Engineer: The target is a TfoX/Sxy family protein from Hyphomicrobiales, possibly a single domain: MIEDPRFTAIADLFVDDSRVSHGTMMASYGLKVGGKIFAMLVGGRLVVKLPKPRVDALVAAGLAERFDPGHGRPMKEWASLIGDEPDWAGLAREAIAFVGASPVGRGLG

The starting design is a 90-residue minibinder: SEEEEEEEEELMKEYEKLEKIVSEKMEEIIEEKLKKGKKKSEEELIEEIMDELEDIFSDRFMELWFMNKDLFLSLWKKIRKEAKEYLKKQ

Computed backbone of the complex, before any changes:
């Protein structure tokens, strides 16, 4: 069960979209389309996959920072949203559109 | 449980598959860079190689990270080490 009501609201946006599935691992929650993650809740923040120019714009506006999964290299196409100002629902819709347009690959290969 | 064992086996199969294809791509990248002449320090080349691998395998790395953060970090360190070793052999 997702315990963050803000992320629950995001997951609910896609409840009727048969392409979208939920994932949970070690207190991390994610939404997938075609087997690929497009949105996650990490450390209380929404993390979304977006085209690099869009991530750059969000960072320049102070609305996000690039997500770093712990290897010391901020990811170019992953934005971790800052504060209450970013539009979570709008950005999640941008993310599913971006990721859902990519070729679907199960098992990395 | 039986379900947990099956999930762990599948995770390790995906890890091993990813490790293989990343290592193969890493070697290809190194070989192409060396054909064009080695104009940069070893450390600069390693960072370029790792950056290119991240670009190519971004989705797969994030999926592995989501499934097991420590396993992703271990893979990253291993591939970086392999890149250094492969570069020295050339």
């Amino acid at each position: 069960m997702i315990e963050d009501p803000r992320f629950t609201a995001i997951a609910d946006l896609f409840v009727d979209d048969s392409r979208v599935s939920h994932g949970t691992m070690m207190a991390s929650y994610g939404l997938k389309v075609g087997g690929k993650i497009f949105a996650m809740l990490v450390g209380g923040r929404l993390v979304v996959k977006l085209p690099k120019p869009r991530v750059d714009a969000l960072v320049a506006a102070g609305l996000a920072e690039r997500f770093d999964p712990g290897h010391g290299r901020p990811m170019k196409e992953w934005a971790s949203l800052i504060g209450d100002e970013p539009d979570w629902a709008g950005l999640a819709r941008e993310a599913i559109a971006f990721v859902g347009a990519s070729p679907v690959g199960r098992g990395l290969g | 449980s039986e379900e947990e064992e099956e999930e762990e086996e599948e995770l390790m199969k995906e890890y091993e598959k990813l490790e293989k294809i990343v290592s193969e791509k890493m070697e290809e990248i190194i070989e192409e860079k060396l054909k064009k002449g080695k104009k940069k320090s070893e450390e600069e080349l390693i960072e370029e190689i790792m950056d290119e691998l991240e670009d190519i395998f971004s989705d797969r790395f994030m999926e592995l990270w989501f499934m097991n953060k420590d396993l992703f970090l271990s893979l990253w360190k291993k591939i970086r080490k392999e890149a250094k070793e492969y570069l020295k052999k050339q």

Where do they meet?

Analyst: Binder helices 2 and 3 cover the target's hydrophobic strand residues Ile37, Met40, Val42 and Trp78, and loops bearing Met25, Phe67, Pro69, His71 and Met75. Binder carboxylates pair with target Lys36, Lys49, Arg73 and Lys76. All structures and outcomes here come from a computational model, not an assay.

Engineer: Take p.Asp55Glu with p.Phe72Tyr. Binder Asp55 forms a salt bridge with target Lys76, and Phe72 rests against target Pro69 and His71.

Analyst: Predicted binding is essentially unchanged. Glu55 loses the bridge, while Tyr72 keeps the packing and hydrogen-bonds to target His71. The effects may cancel, or both may be small. The starting sequence remains the working design.

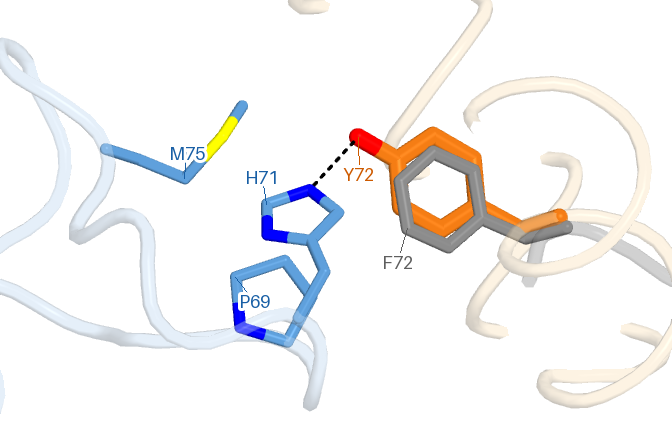
Replacement p.Phe72Tyr by target Pro69, His71 and Met75, with old side chains gray, new ones orange and target residues blue in all close-ups. Dashes in these pictures mark polar contacts in a single prediction; a bond that most other predictions lack is treated as absent in the text.

Engineer: What about p.Glu54Trp and p.Lys69Phe? Binder Glu54 pairs with target Arg73 and lies against Met75; binder Lys69 grazes target Met26.

Analyst: This mutant is predicted to bind far worse and is dropped. No reliable bound arrangement emerges, so the new contacts are unknown and neither replacement can be singled out.

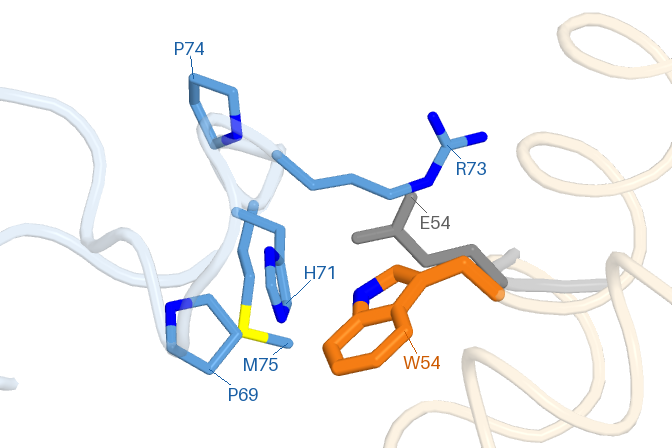
Replacement p.Glu54Trp near target His71, Arg73 and Met75.

Engineer: Consider p.Ser58Met, p.Phe66Thr and p.Trp76His. Binder Ser58 skims target Met75 and Trp78, Phe66 spreads across target Gly23 to Met25, Ser28 to Gly30 and Ile37, and Trp76 lies on target His71 and Arg73.

Analyst: The predicted effect is negative, so none is kept. Met58 packs against target Met75, but Thr66 retains only Met25 and Ile37, and His76 only His71. The smaller ring's loss of Arg73 may contribute.

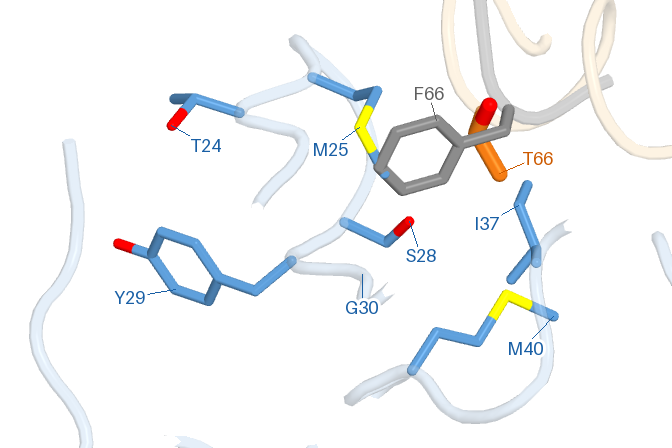
Replacement p.Phe66Thr near target Met25, Ser28 and Ile37.

Engineer: And p.Glu10Asp, p.Glu14Trp and p.Phe66Gln? Binder Glu10 has no lasting target contact, Glu14 brushes target Gly107 and Leu108, and Phe66 has that broad footprint.

Analyst: Predicted binding holds level, and the working design stays. Asp10 and Trp14 make no stable contact. Gln66 hydrogen-bonds to target Ser28 and touches Ile37, suggesting that the phenyl ring is dispensable despite its reach.

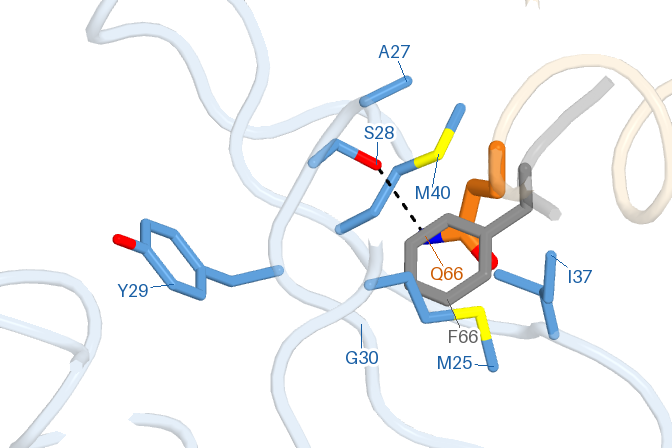
Replacement p.Phe66Gln near target Ser28, Tyr29 and Ile37.

Engineer: How about p.Glu63Met with p.Lys69Leu? Binder Glu63 leans on target Ile37, and Lys69 only just reaches target Met26.

Analyst: The pair is predicted to impair binding and is discarded. Met63 adds packing on target Lys32, and Leu69 brushes target Pro69. These contacts don't explain the decline, though both replacements trade a charge for a hydrophobic group.

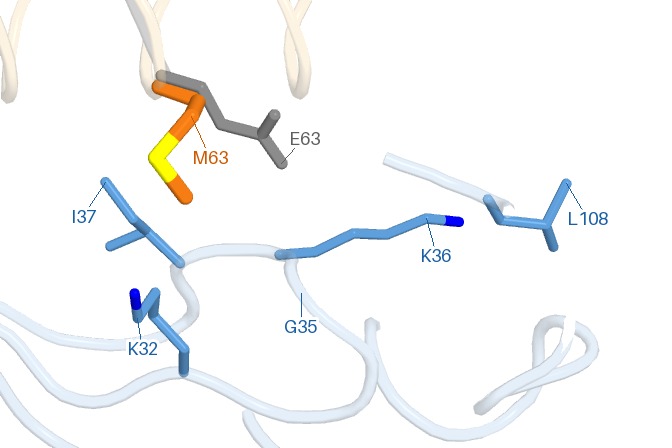
Replacement p.Glu63Met near target Lys32, Lys36 and Ile37.

Engineer: Suppose we combine p.Leu18Asn and p.Lys69Phe. Binder Leu18 and Lys69 lightly touch target Leu108 and Met26, respectively.

Analyst: This is expected to be a much weaker binder, and it is set aside. Asn18 loses its contact, while Phe69 settles on target Gly70. Every mutant with a hydrophobic residue at binder position 69 fares worse, which casts suspicion there, although each has a second change. Asn18 could also disturb helix 1.

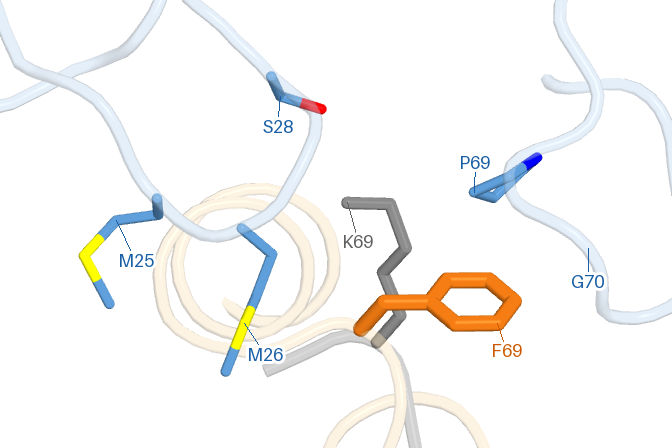
Replacement p.Lys69Phe near target Met26, Pro69 and Gly70.

Engineer: What of p.Trp65Phe, p.Phe66Ala and p.Met67Arg? Binder Trp65 covers target Met40, Val42, Phe67 and Pro69, hydrogen-bonding to the Pro69 backbone. Binder Phe66 spans target Met25, Ile37 and their surroundings, and Met67 grazes target Met25.

Analyst: Predicted binding is improved, and this becomes the working design. Phe65 keeps the hydrophobic packing without the hydrogen bond. Ala66 makes a backbone-to-backbone hydrogen bond with target Ser28, and Arg67 skims target Met25, Met26 and Ala27. Binder Ser58 also gains a hydrogen bond to target Trp78. Less bulk may let helix 2 seat more closely, but the credit belongs to the set.

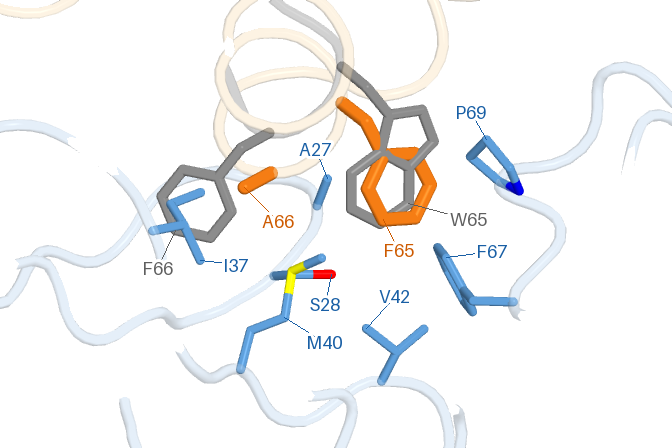
Replacements p.Phe66Ala and p.Trp65Phe near target Ser28, Met40, Val42, Phe67 and Pro69.

Engineer: From there, take p.Phe57Tyr and p.Phe65Leu. Binder Phe57 makes no regular target contact; Phe65 covers target Met40, Val42, Phe67 and Pro69.

Analyst: The predicted effect is strongly negative, so both are rejected. Leu65 loses target Met40 and Val42, suggesting that this patch needs an aromatic ring's reach. Tyr57 stays off the target but could contribute indirectly.

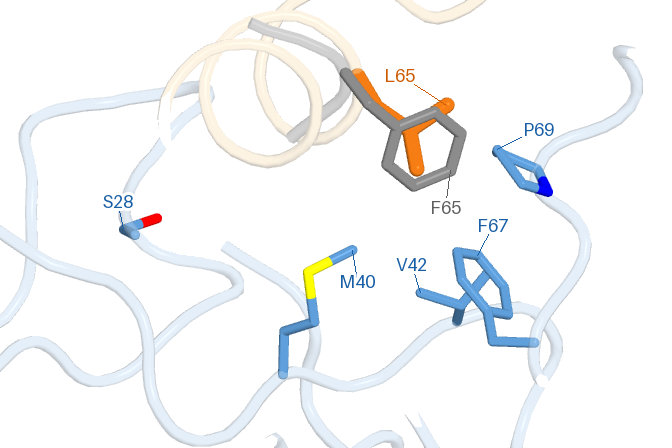
Replacement p.Phe65Leu near target Met40, Val42, Phe67 and Pro69.

Engineer: And p.Ile21Tyr, p.Asn68Ala and p.Trp76His? Binder Ile21 is off the interface, Asn68 brushes target Met26 and Ala27, and Trp76 packs against target His71 and Arg73.

Analyst: The mutant is predicted to bind worse and is dropped. Tyr21 makes no lasting contact, and Ala68 grazes target Ala27. His76 keeps both partners this time, so lost contacts are a poor explanation. Still, both histidine mutants decline, hinting that tryptophan's larger surface matters.

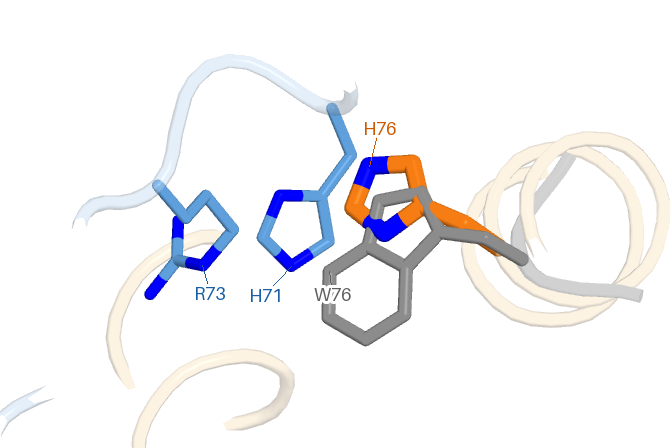
Replacement p.Trp76His beside target His71 and Arg73.

Engineer: Consider p.Ser58Ala, p.Met62Ile and p.Asn68Ser. Binder Ser58 hydrogen-bonds to target Trp78, Met62 nestles among target Met40, Phe67, Pro69, Met75 and Trp78, and Asn68 skims target Met26 and Ala27.

Analyst: There is little change in predicted binding, and nothing carries forward. Ala58 gives up the hydrogen bond, Ser68 loses contact, and Ile62 keeps every partner except Pro69. That hydrophobic patch apparently accepts a branched side chain too.

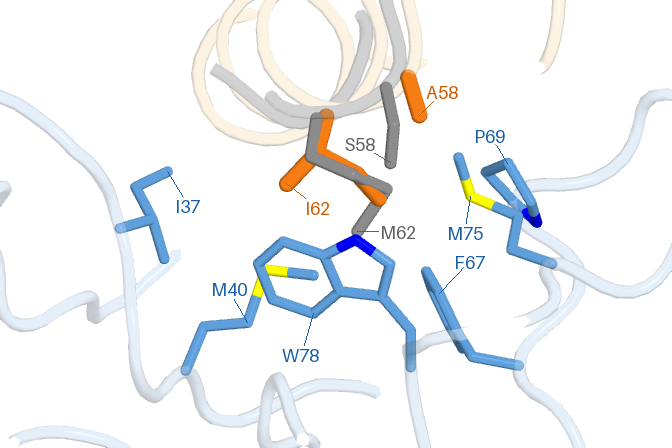
Replacements p.Met62Ile and p.Ser58Ala near target Met40, Phe67, Met75 and Trp78.

Engineer: What happens with p.Glu54Arg and p.Arg67Lys? Binder Glu54 now hydrogen-bonds to target His71 besides engaging Arg73 and Met75. Binder Arg67 lightly touches target Met25 to Ala27.

Analyst: The predicted effect is neutral, so the working design stands. Arg54 packs on target Arg73 and Met75, despite a like charge at nearby target Lys76. Binder Met50 gains packing on Arg73, and Lys67 grazes target Met26. Position 54 seems not to need its negative charge.

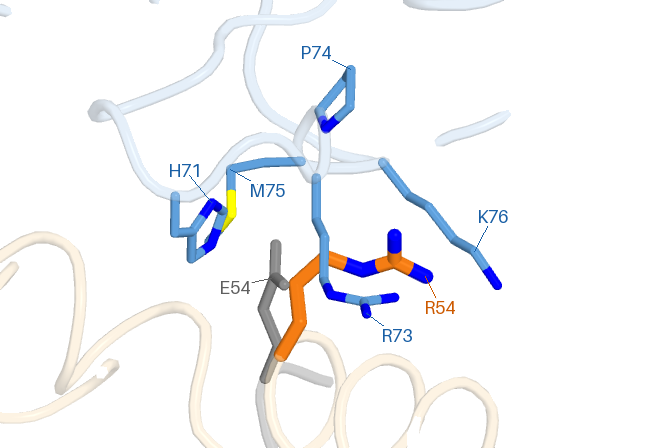
Replacement p.Glu54Arg near target Arg73, Met75 and Lys76.

Engineer: How about p.Glu47Leu, p.Phe57Tyr and p.Ser58Ala? Binder Glu47 holds target Arg73 through a salt bridge and a backbone hydrogen bond. Phe57 is off the interface, and Ser58 bonds to target Trp78.

Analyst: Predicted binding is reduced, and the mutant is discarded. Leu47 hardly reaches target Arg73, Ala58 brushes Met75, and Tyr57 remains out of contact. Since Ala58 was tolerated earlier, the lost carboxylate is a plausible cause, though Tyr57 appears in both this decline and an earlier one.

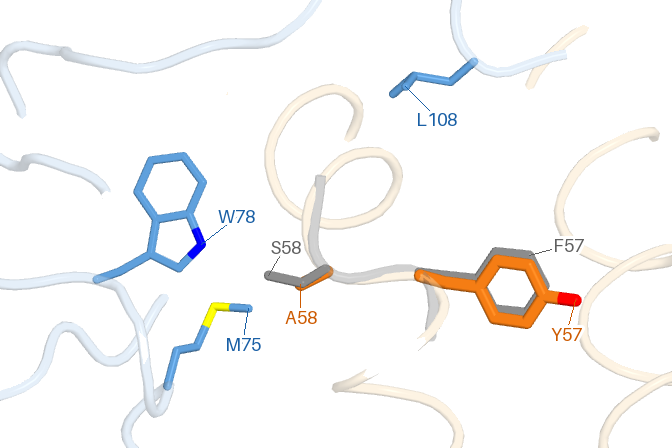
Replacements p.Ser58Ala and p.Phe57Tyr near target Met75, Trp78 and Leu108.

Engineer: And p.Glu9Arg with p.Arg67Met? Binder Glu9 has no stable target partner, while Arg67 skims target Met25 to Ala27.

Analyst: It is predicted to bind about as well, and neither is adopted. Arg9 stays clear, and Met67 grazes target Met25 and Met26. Restoring methionine costs nothing evident, so the earlier gain probably owes more to Phe65 and Ala66.

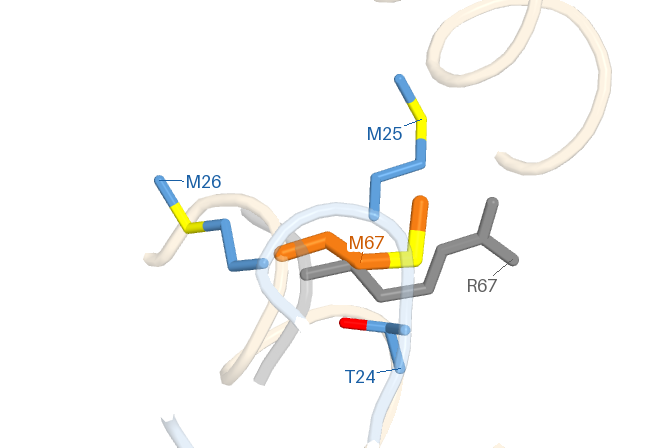
Replacement p.Arg67Met near target Thr24, Met25 and Met26.

Engineer: Take p.Ile21Val and p.Arg60Ser. Neither binder residue consistently touches the target.

Analyst: Predicted binding is unchanged, as is the working design. Val21 and Ser60 also stay off the interface, which probably explains the tolerance.

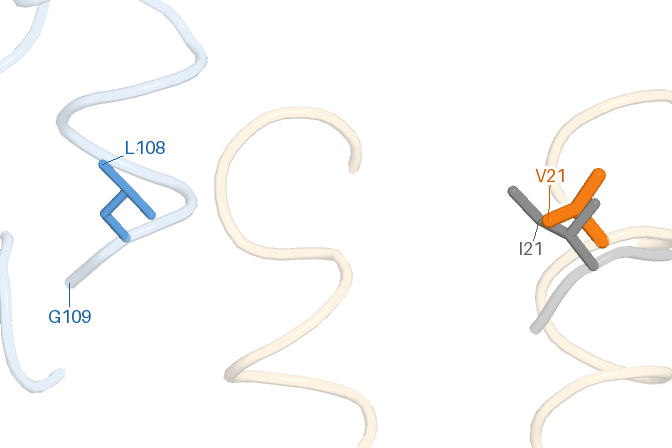
Replacement p.Ile21Val with target Leu108 and Gly109.

Engineer: What about p.Met50Leu and p.Glu54Asn? Binder Met50 brushes target Arg73; Glu54 pairs with that arginine, hydrogen-bonds to target His71 and lies against Met75.

Analyst: The pair is predicted to improve binding and becomes the working design. Leu50 and Asn54 both pack on target Arg73, and Asn54 keeps the His71 bond and Met75 contact. Snugger packing around the arginine may outweigh the lost salt bridge, though the replacements can't be separated. Binder Ser58 also loses its bond to target Trp78, and Asp59 its bridge to target Lys36.

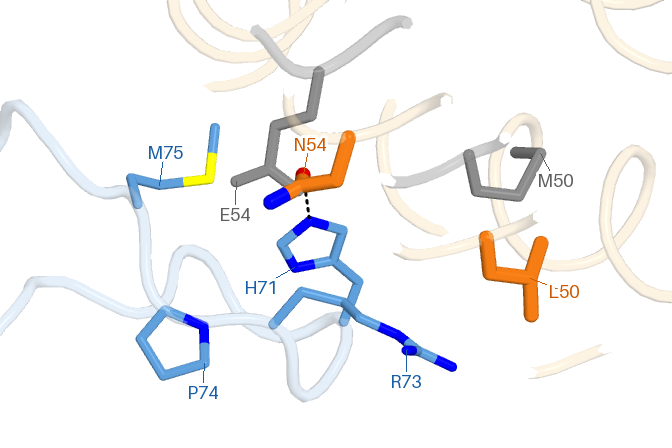
Replacements p.Glu54Asn and p.Met50Leu near target His71, Arg73 and Met75.

Engineer: And p.Glu6Arg, p.Lys20Arg and p.Glu47Asp? Binder Glu6 and Lys20 lack lasting contacts; Glu47 has its salt bridge and backbone bond to target Arg73.

Analyst: The predicted effect is negligible, so none is retained. The new arginines stay off the target, and Asp47 preserves both interactions, suggesting that either carboxylate length serves.

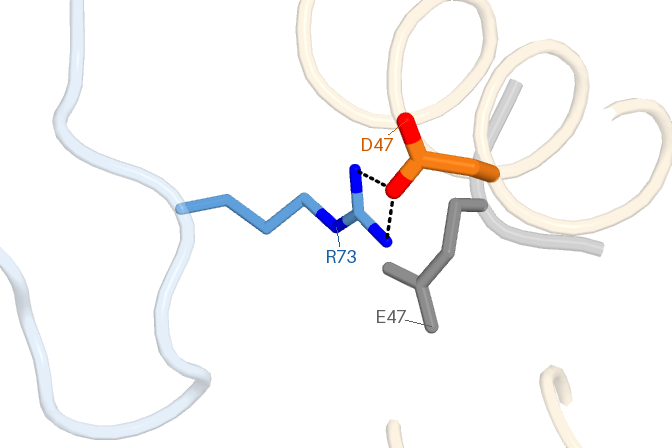
Replacement p.Glu47Asp beside target Arg73.

Engineer: Which design comes out best overall?

Analyst: The one carrying p.Met50Leu, p.Glu54Asn, p.Trp65Phe, p.Phe66Ala and p.Met67Arg. Its interface is confidently modelled, and it is predicted to bind far better than the start: SEEEEEEEEELMKEYEKLEKIVSEKMEEIIEEKLKKGKKKSEEELIEEILDELNDIFSDRFMELFARNKDLFLSLWKKIRKEAKEYLKKQ

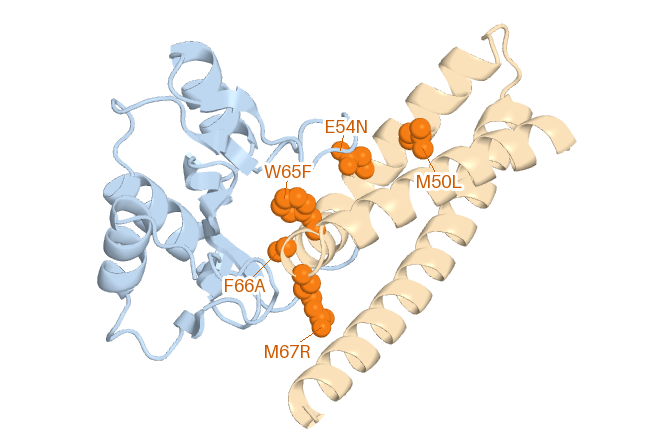
The whole final complex, with the target pale blue, the binder pale orange and side chains differing from the start as orange spheres.

Engineer: So what does this target want from a binder?

Analyst: The predictions favor a hydrophobic center, with methionine or isoleucine at binder position 62 and phenylalanine at 65, covering target Met40, Val42, Phe67, Pro69, Met75 and Trp78. Alanine suits 66. Binder Phe72, Leu73 and Trp76 cover the loop around target His71.

Target Arg73 is best served by carboxylates at binder positions 47 and 51, with Leu50 and the neutral, polar Asn54 packed alongside. Binder Asp55 and Asp59 pair with target Lys76 and Lys49.

The predictions argue against hydrophobic residues at binder positions 47, 63 and 69, tryptophan at 54, tyrosine at 57, leucine at 65 and histidine at 76, though each warning comes from mutants with several replacements.